# Designing a minibinder against a Buchnera ATP-grasp protein

The starting design was a 72-residue minibinder, modelled with a helix and a small sheet against an ATP-grasp domain-containing protein from Buchnera aphidicola. All structures and binding effects here are computed estimates that only experiments could confirm.

Target sequence: MIIKKILKLGFPVLIKPNNQGSSIGITLVSHLKQLNNAINIAFDYDDNILIEKFIKGKEYTISILGEKALPSIHISTNNDFYDYNAKYISSSTKYLCPSGLNTTQEIELKKTAILAWNTLGCSGCGRIDFILDNENKFWLLEANTIPGMTNRSLVPISAKEMGISFDELVLLILNMKN

Starting binder: SEEEIIIGPFRFTIKGNELYFLQLPSPTPPTEEELDRAEKVIMDFEKKHNQGPKWELFEENPDGTIIVKPKN

Backbone model:
């Protein structure tokens, strides 16, 4: 049965239109709940949809402020220890800035993020999420043009690494709308 | 109010009309029996809530990669 075959592949999986040469219509699916929607999105581009195992990689995010990419953040998720009397595992998320990428990787990621941001027609302030795979390739996950702006949010964290205070960041964003 | 199901590395929680799914890390692949039982949990939930897929298997490659197509 097909659900069994997907469980045997193991999450995460890539959902791809079969005959596309680009990343159009491709979705990285980490959870069973996302599967049907991801396949339906891919059907907008092809009648035949490829499902393949994706080797899990490290998650990074790049904030864009105007035309400038800010220092990357490594988003690290750990599962808590779980005994089998507890019926649930939980994960905790840590944000590392500096992210631990070497200089070459950081430049590549920033360049890729700016290209994606401009290609999508975005402006102002936002955030782009990536996966770094086992072969040291970055994969675009999504772009967020309405990022959170509390002092614990990802855009302010990366701005602080550059010496930009939260108050300065707010003023910079307001001046971009002019 | 909630139903919890444990099958090898698979953990399911059913809360009303929602199915929560986790796969724990494991040093060995799931067995065929574990896969069959996990699939049945998902299919029984989808059937009960009219949430079944609108797609079906078209082709399976030797590496386990699959191609799906719309159901007629």
């Amino acid at each position: 049965m097909i659900i069994k075959k997907i469980l045997k592949l193991g999450f995460p999986v890539l959902i791809k239109p079969n005959n596309q040469g680009s990343s159009i219509g491709i979705t990285l699916v980490s959870h069973l709940k996302q599967l049907n929607n991801a396949i339906n999105i891919a059907f907008d581009y092809d009648d035949n949809i490829l499902i393949e195992k994706f080797i899990k990689g490290k998650e990074y995010t790049i904030s864009i402020l105007g035309e400038k990419a800010l220092p990357s953040i490594h988003i690290s998720t750990n599962n808590d220890f779980y005994d089998y009397n507890a019926k649930y595992i939980s994960s905790s998320t840590k944000y590392l800035c500096p992210s631990g990428l070497n200089t070459t990787q950081e430049i590549e990621l920033k360049k890729t993020a700016i290209l994606a941001w401009n290609t999508l027609g975005c402006s102002g302030c936002g955030r782009i999420d990536f996966i770094l795979d086992n072969e040291n390739k970055f994969w675009l996950l999504e772009a967020n043009t309405i990022p959170g702006m509390t002092n614990r949010s990802l855009v302010p964290i990366s701005a602080k690494e550059m010496g930009i205070s939260f108050d300065e960041l707010v003023l910079l964003i307001l001046n971009m709308k002019n | 109010s909630e139903e919890e199901i444990i099958i090898g590395p698979f953990r399911f929680t059913i809360k009303g009309n929602e199915l929560y799914f986790l796969q724990l890390p494991s040093p060995t692949p799931p067995t065929e029996e574990e896969l069959d039982r996990a699939e049945k949990v998902i299919m029984d939930f989808e059937k009960k809530h009219n949430q079944g897929p609108k797609w079906e298997l078209f082709e399976e490659n030797p590496d386990g990669t699959i191609i799906v197509k719309p159901k007629n």

The binder's helix lay along the target's N-terminal helix, around Ile3, Lys4, Leu7 and Lys8. Binder Trp55 sat among the target's Ile2, Ile6, Leu35, Ile39 and Phe43, while the binder's fifth strand paired with the target strand at Ile49 and Ile51. Each trial mutated the best binder so far, the parent sequence.

## Trial 1

We began with Pro25Leu/Ile42Met. The loop proline had no steady target contact, while helical Ile42 rested against the target's Ile3, Leu7 and Leu32. The pair was predicted to be severely damaging, and no reliable binding pose emerged. Flexible methionine may have fitted that hydrophobic patch poorly, or losing proline may have loosened the loop.

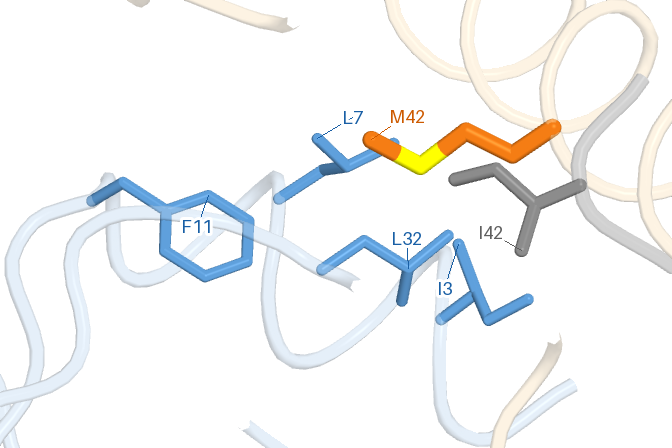
Ile42Met, with the old side chain gray, the new one orange, and target Ile3, Leu7, Phe11 and Leu32 blue. The close-ups each come from a single predicted structure, whose polar contacts are dashed; the text follows the consensus of the predictions, so the two can differ.

## Trial 2

Ile66Arg/Ile67Val altered the pairing strand. Ile66 touched the target's Ile2, Lys5, Ile6 and Ile51, and Ile67 touched its Asn48. This was a poorer predicted binder, with no dependable placement. Arginine probably suited a greasy site beside a lysine badly, although the valine was not tested separately.

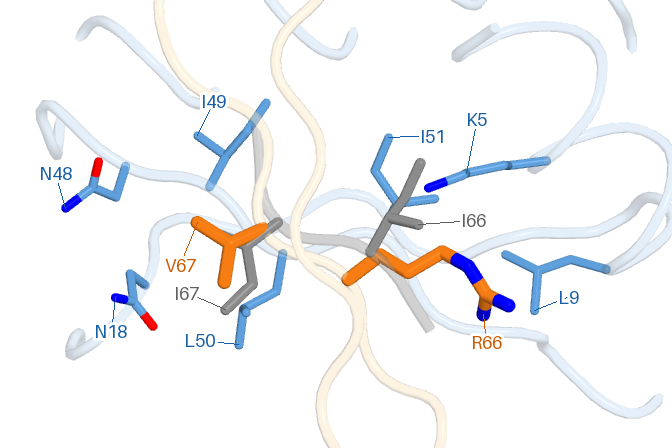
Ile66Arg/Ile67Val beside target Lys5, Asn48, Ile49 and Ile51.

## Trial 3

In Phe21Leu/Pro53Tyr, the third-strand phenylalanine had contacted the target's Leu7, Phe11 and Leu32, while the loop proline only grazed its Asn36. The change was predicted to be advantageous and was carried forward. Leu21 retained only target Leu32, but Tyr53 lay against target Ile3 and Asn36, and binder Met43 also reached Ile3. Better coverage of that hydrophobic side chain may have outweighed the losses.

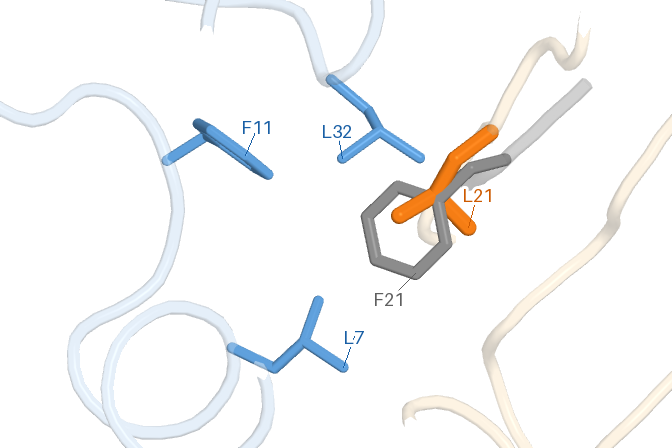
Phe21Leu near target Leu7, Phe11 and Leu32.

## Trial 4

Phe10Arg/Leu35Glu replaced two residues touching target Leu7: Phe10 on the second strand, and helical Leu35, which also met target Lys4 and Lys8. The result was a far poorer predicted binder that could not be placed with confidence. Nearby lysines might seem to invite glutamate, but charged groups around a leucine likely sacrificed hydrophobic packing.

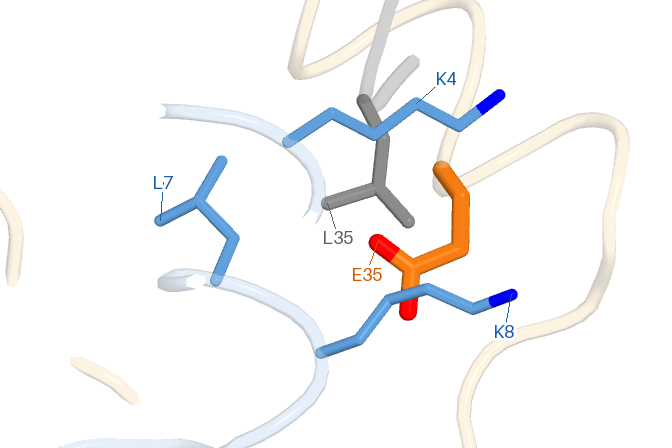
Leu35Glu facing target Lys4, Leu7 and Lys8.

## Trial 5

Leu35His/Trp55Tyr revisited that helical leucine and changed the fourth-strand tryptophan, which filled a hydrophobic site and hydrogen-bonded to target Asn36. Together they were predicted to be harmful. His35 kept the leucine's partners. Tyr55 kept the hydrogen bond but lost the target's Ile3, Ile6 and Leu35, suggesting that the smaller ring underfilled the site.

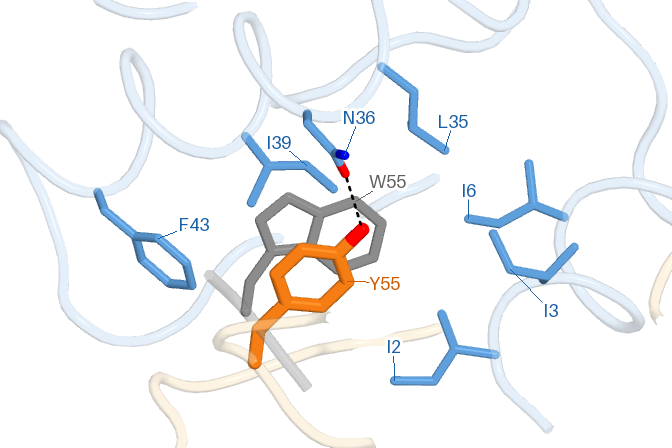
Trp55Tyr among target Ile2, Ile3, Ile6, Leu35, Asn36, Ile39 and Phe43.

## Trial 6

Next came Glu59Lys/Thr65Ser. Glu59, on the fourth strand, had no lasting target contact; Thr65, on the fifth, touched the target's Leu50 and Glu52. This better predicted binder became the parent sequence. Lys59 also stayed clear of the target, and Ser65 kept only Glu52, so the contacts did not explain the gain.

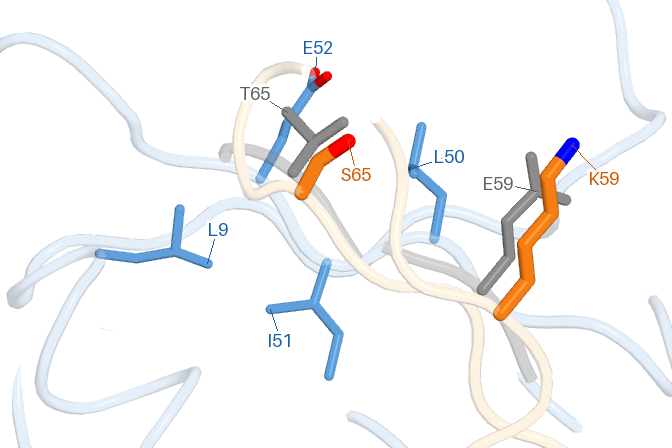
Thr65Ser/Glu59Lys, with target Leu9, Leu50, Ile51 and Glu52.

## Trial 7

Gly64Ile/Pro70Thr changed both ends of the pairing strand, where the glycine brushed target Leu9 and the proline met target Phe43 and Asp47. The predicted effect was strongly damaging. Ile64 gained a backbone hydrogen bond to target Lys53, but Thr70 lost Asp47, and binder Leu19 and Met43 lost their hold on target Leu32 and Ile3. Glycine and proline have unusual backbone preferences, so replacing them may have shifted the strand.

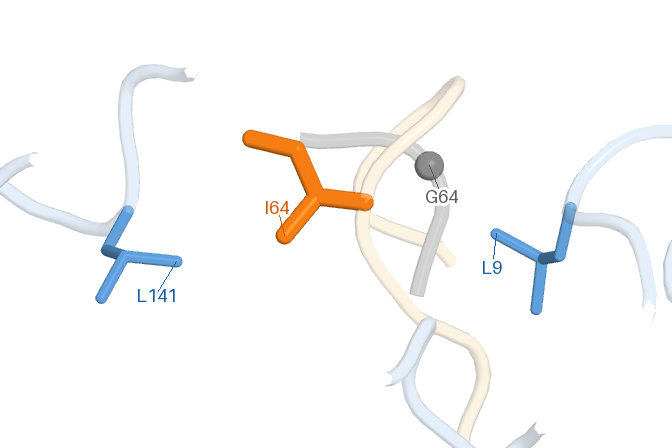
Gly64Ile near target Leu9 and Leu141, with the old binder laid onto the new pose.

## Trial 8

Phe12Ile/Glu32Asp involved a second-strand residue without steady target contact and a helical glutamate forming salt bridges with target Lys4 and Lys8. The combination was predicted to be helpful, and both mutations stayed. The shorter Asp32 bridged only to Lys4, Ile12 remained off the interface, and binder Leu21 picked up target Phe11. The cause was unclear, but the Lys8 bridge appeared dispensable.

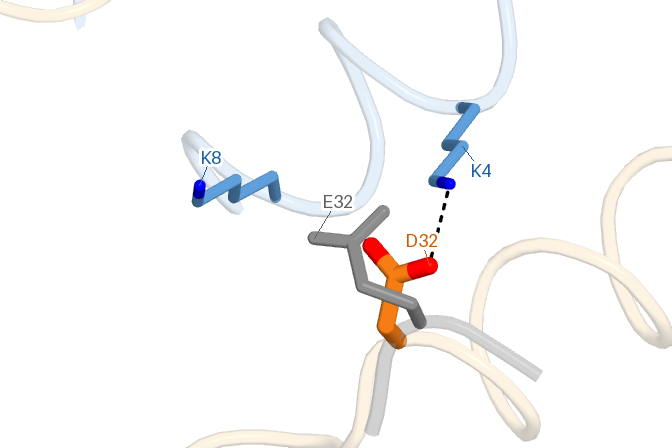
Glu32Asp beside target Lys4 and Lys8.

## Trial 9

In Glu4Leu/Asp36Arg/Glu39Asp, first-strand Glu4 had no steady partner. On the helix, Asp36 formed a salt bridge with target Lys4, and Glu39 hydrogen-bonded to the backbone of target Ile3 and Lys4. The trio was predicted to be advantageous and entered the parent sequence.

Leu4 stayed off the interface, and Arg36 leaned on target Met1 despite the like charge of Lys4 nearby. Asp39 extended the backbone bonding to Met1, while binder Met43 and Ile66 closed on target Ile2. A helix's N-terminus exposes backbone NH groups, so the short carboxylate plausibly capped it more snugly, though its contribution was not isolated.

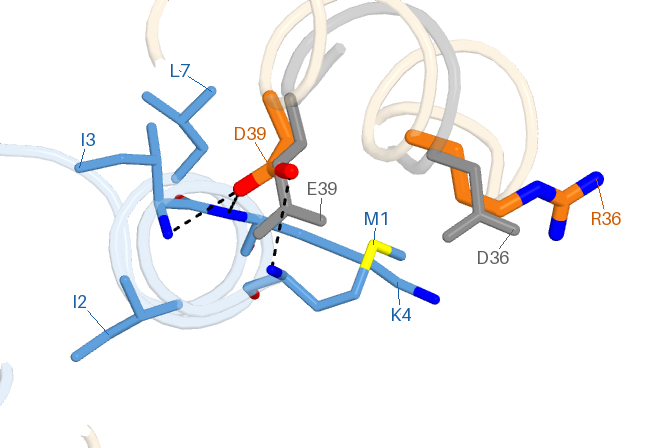
Glu39Asp/Asp36Arg at target Met1, Ile2, Ile3 and Lys4.

## Trial 10

Asp39Met/Ile66Trp/Val68Tyr changed that aspartate and both strand residues whose backbones paired with target Ile51 and Ile49, and whose side chains met target Ile2. A much poorer predicted binder resulted, lacking any convincing pose. Methionine could not replace the carboxylate's hydrogen bonds, and the large rings may have crowded the paired strands.

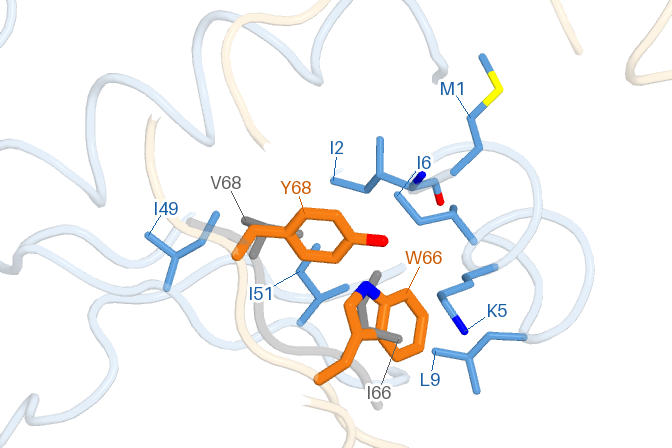
Val68Tyr/Ile66Trp near target Ile2, Ile6, Ile49 and Ile51.

## Trial 11

With Leu19Phe/Arg36Trp, we replaced a third-strand leucine that skimmed target Leu32 and the helical arginine resting on target Met1. This was predicted to be very harmful. Phe19 contacted Leu32 and Trp36 retained Met1, while binder Met43 lost target Ile2. These modest differences did not account for so large a drop.

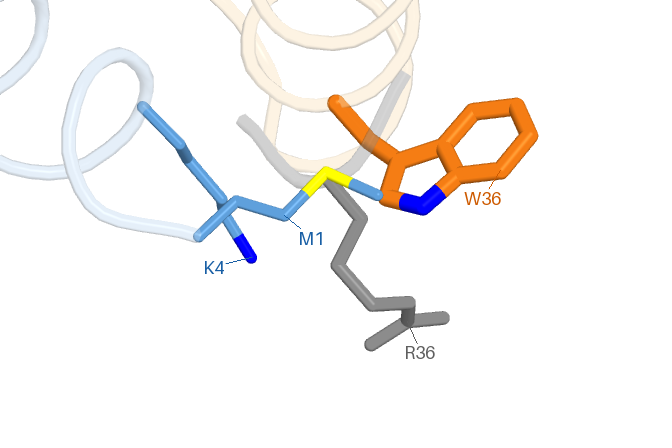
Arg36Trp beside target Met1 and Lys4.

## Trial 12

Asp32Gly/Ser65Asp changed the helical partner of target Lys4 and the strand residue against target Glu52. The design was a far poorer predicted binder. Gly32 lost the salt bridge, Asp65 put negative charge beside Glu52, and binder Asp39 lost its hydrogen bond to target Ile3. Charge repulsion and a helix weakened by glycine could both have contributed.

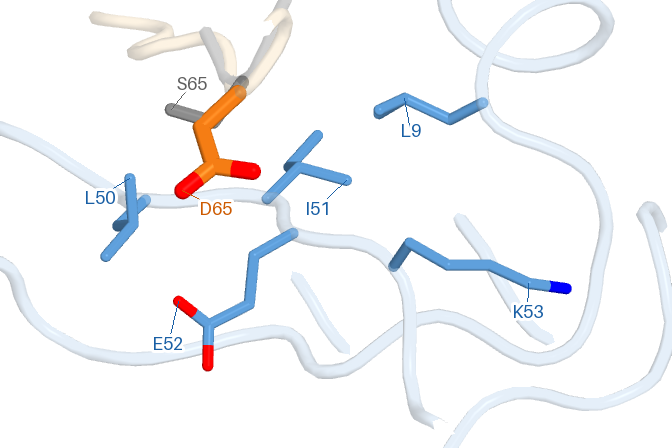
Ser65Asp near target Leu50, Glu52 and Lys53.

## Trial 13

Arg36Asp/Tyr53Pro restored two starting residues, replacing the helical contact with target Met1 and the loop contact with target Ile3 and Asn36. The reversal was predicted to be damaging. Asp36 regained its salt bridge to target Lys4, but Pro53 scarcely reached Asn36, and binder Asp39 slipped from Met1 and Ile3. Enclosing the target's helix tip apparently mattered more than that charge pair.

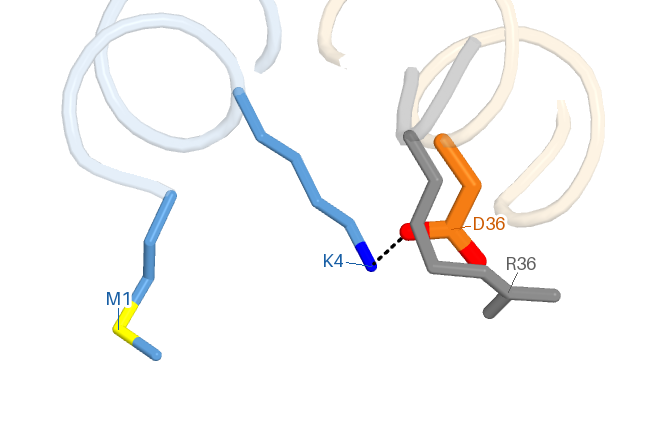
Arg36Asp beside target Met1 and Lys4.

## Trial 14

Leu24Ile/Ile67Gln/Lys69Tyr combined a loop position lacking steady contact with two on the pairing strand. Ile67 touched target Asn48 and Leu50, and Lys69 brushed target Phe43, Asp47 and Asn48. The set was predicted to be highly harmful. Gln67 hydrogen-bonded to Asn48 and Tyr69 made only glancing contact, while binder Arg36 and Met43 lost target Met1 and Ile2. Giving up a strand-favoring isoleucine may have unsettled the fit.

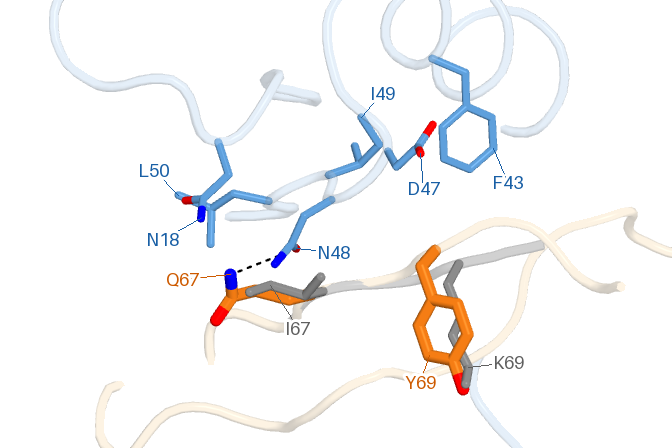
Ile67Gln/Lys69Tyr near target Phe43, Asp47, Asn48 and Leu50, with the old binder laid onto the new pose.

## Trial 15

Leu4Phe/Asp39Glu/Val68Gln changed a first-strand residue off the interface, the helix-capping aspartate, and the strand valine against target Ile2, Ile39, Ile49 and Ile51. It was a much poorer predicted binder, and its pose shifted. Glu39 hydrogen-bonded only to target Lys4, and Gln68 touched only target Phe43, losing the backbone pairing with Ile49. Because earlier parent sequences had accommodated Glu39, the polar glutamine was the likelier culprit.

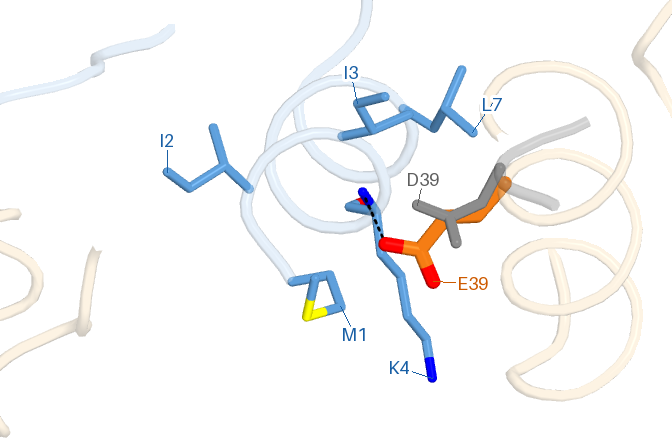
Asp39Glu beside target Met1, Ile3 and Lys4.

## What this target wants

The best design came from trial 9 and was a far better predicted binder than the start, with a confidently modelled interface. It carried Glu4Leu/Phe12Ile/Phe21Leu/Glu32Asp/Asp36Arg/Glu39Asp/Pro53Tyr/Glu59Lys/Thr65Ser.

Final binder: SEELIIIGPFRITIKGNELYLLQLPSPTPPTDEELRRADKVIMDFEKKHNQGYKWELFKENPDGSIIVKPKN

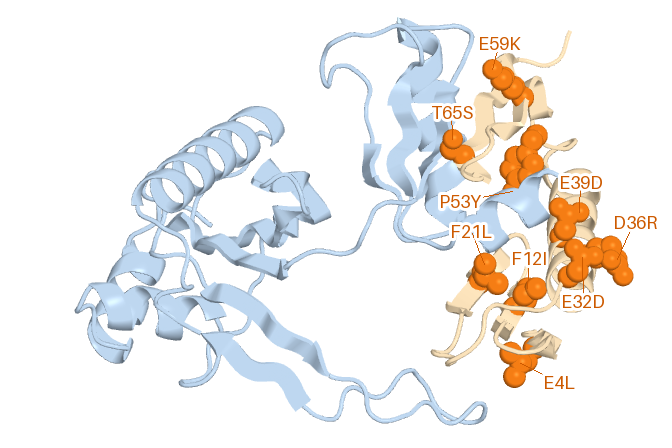
The final complex, with the target pale blue, the binder pale orange, and side chains differing from the start as orange spheres.

Mutations always came in groups, so single-position preferences remained inferences. The predictions favored hydrophobic binder residues around the target's N-terminal helix: Phe10 and Leu35 on Leu7, and Ile42, Met43 and Tyr53 on Ile3. They favored a large aromatic at binder position 55, and compact, branched Ile66 and Val68 along the paired strand. At the edges, they favored binder Asp39 capping the target helix, Asp32 facing target Lys4, and a small neutral residue at 65.

They disfavored charged or polar groups in the hydrophobic sites, bulky rings at binder positions 66 and 68, an acid beside target Glu52, and replacing binder Gly64 and Pro70 together. An added salt bridge or hydrogen bond did not rescue designs that loosened the modelled fit around the target's first few residues.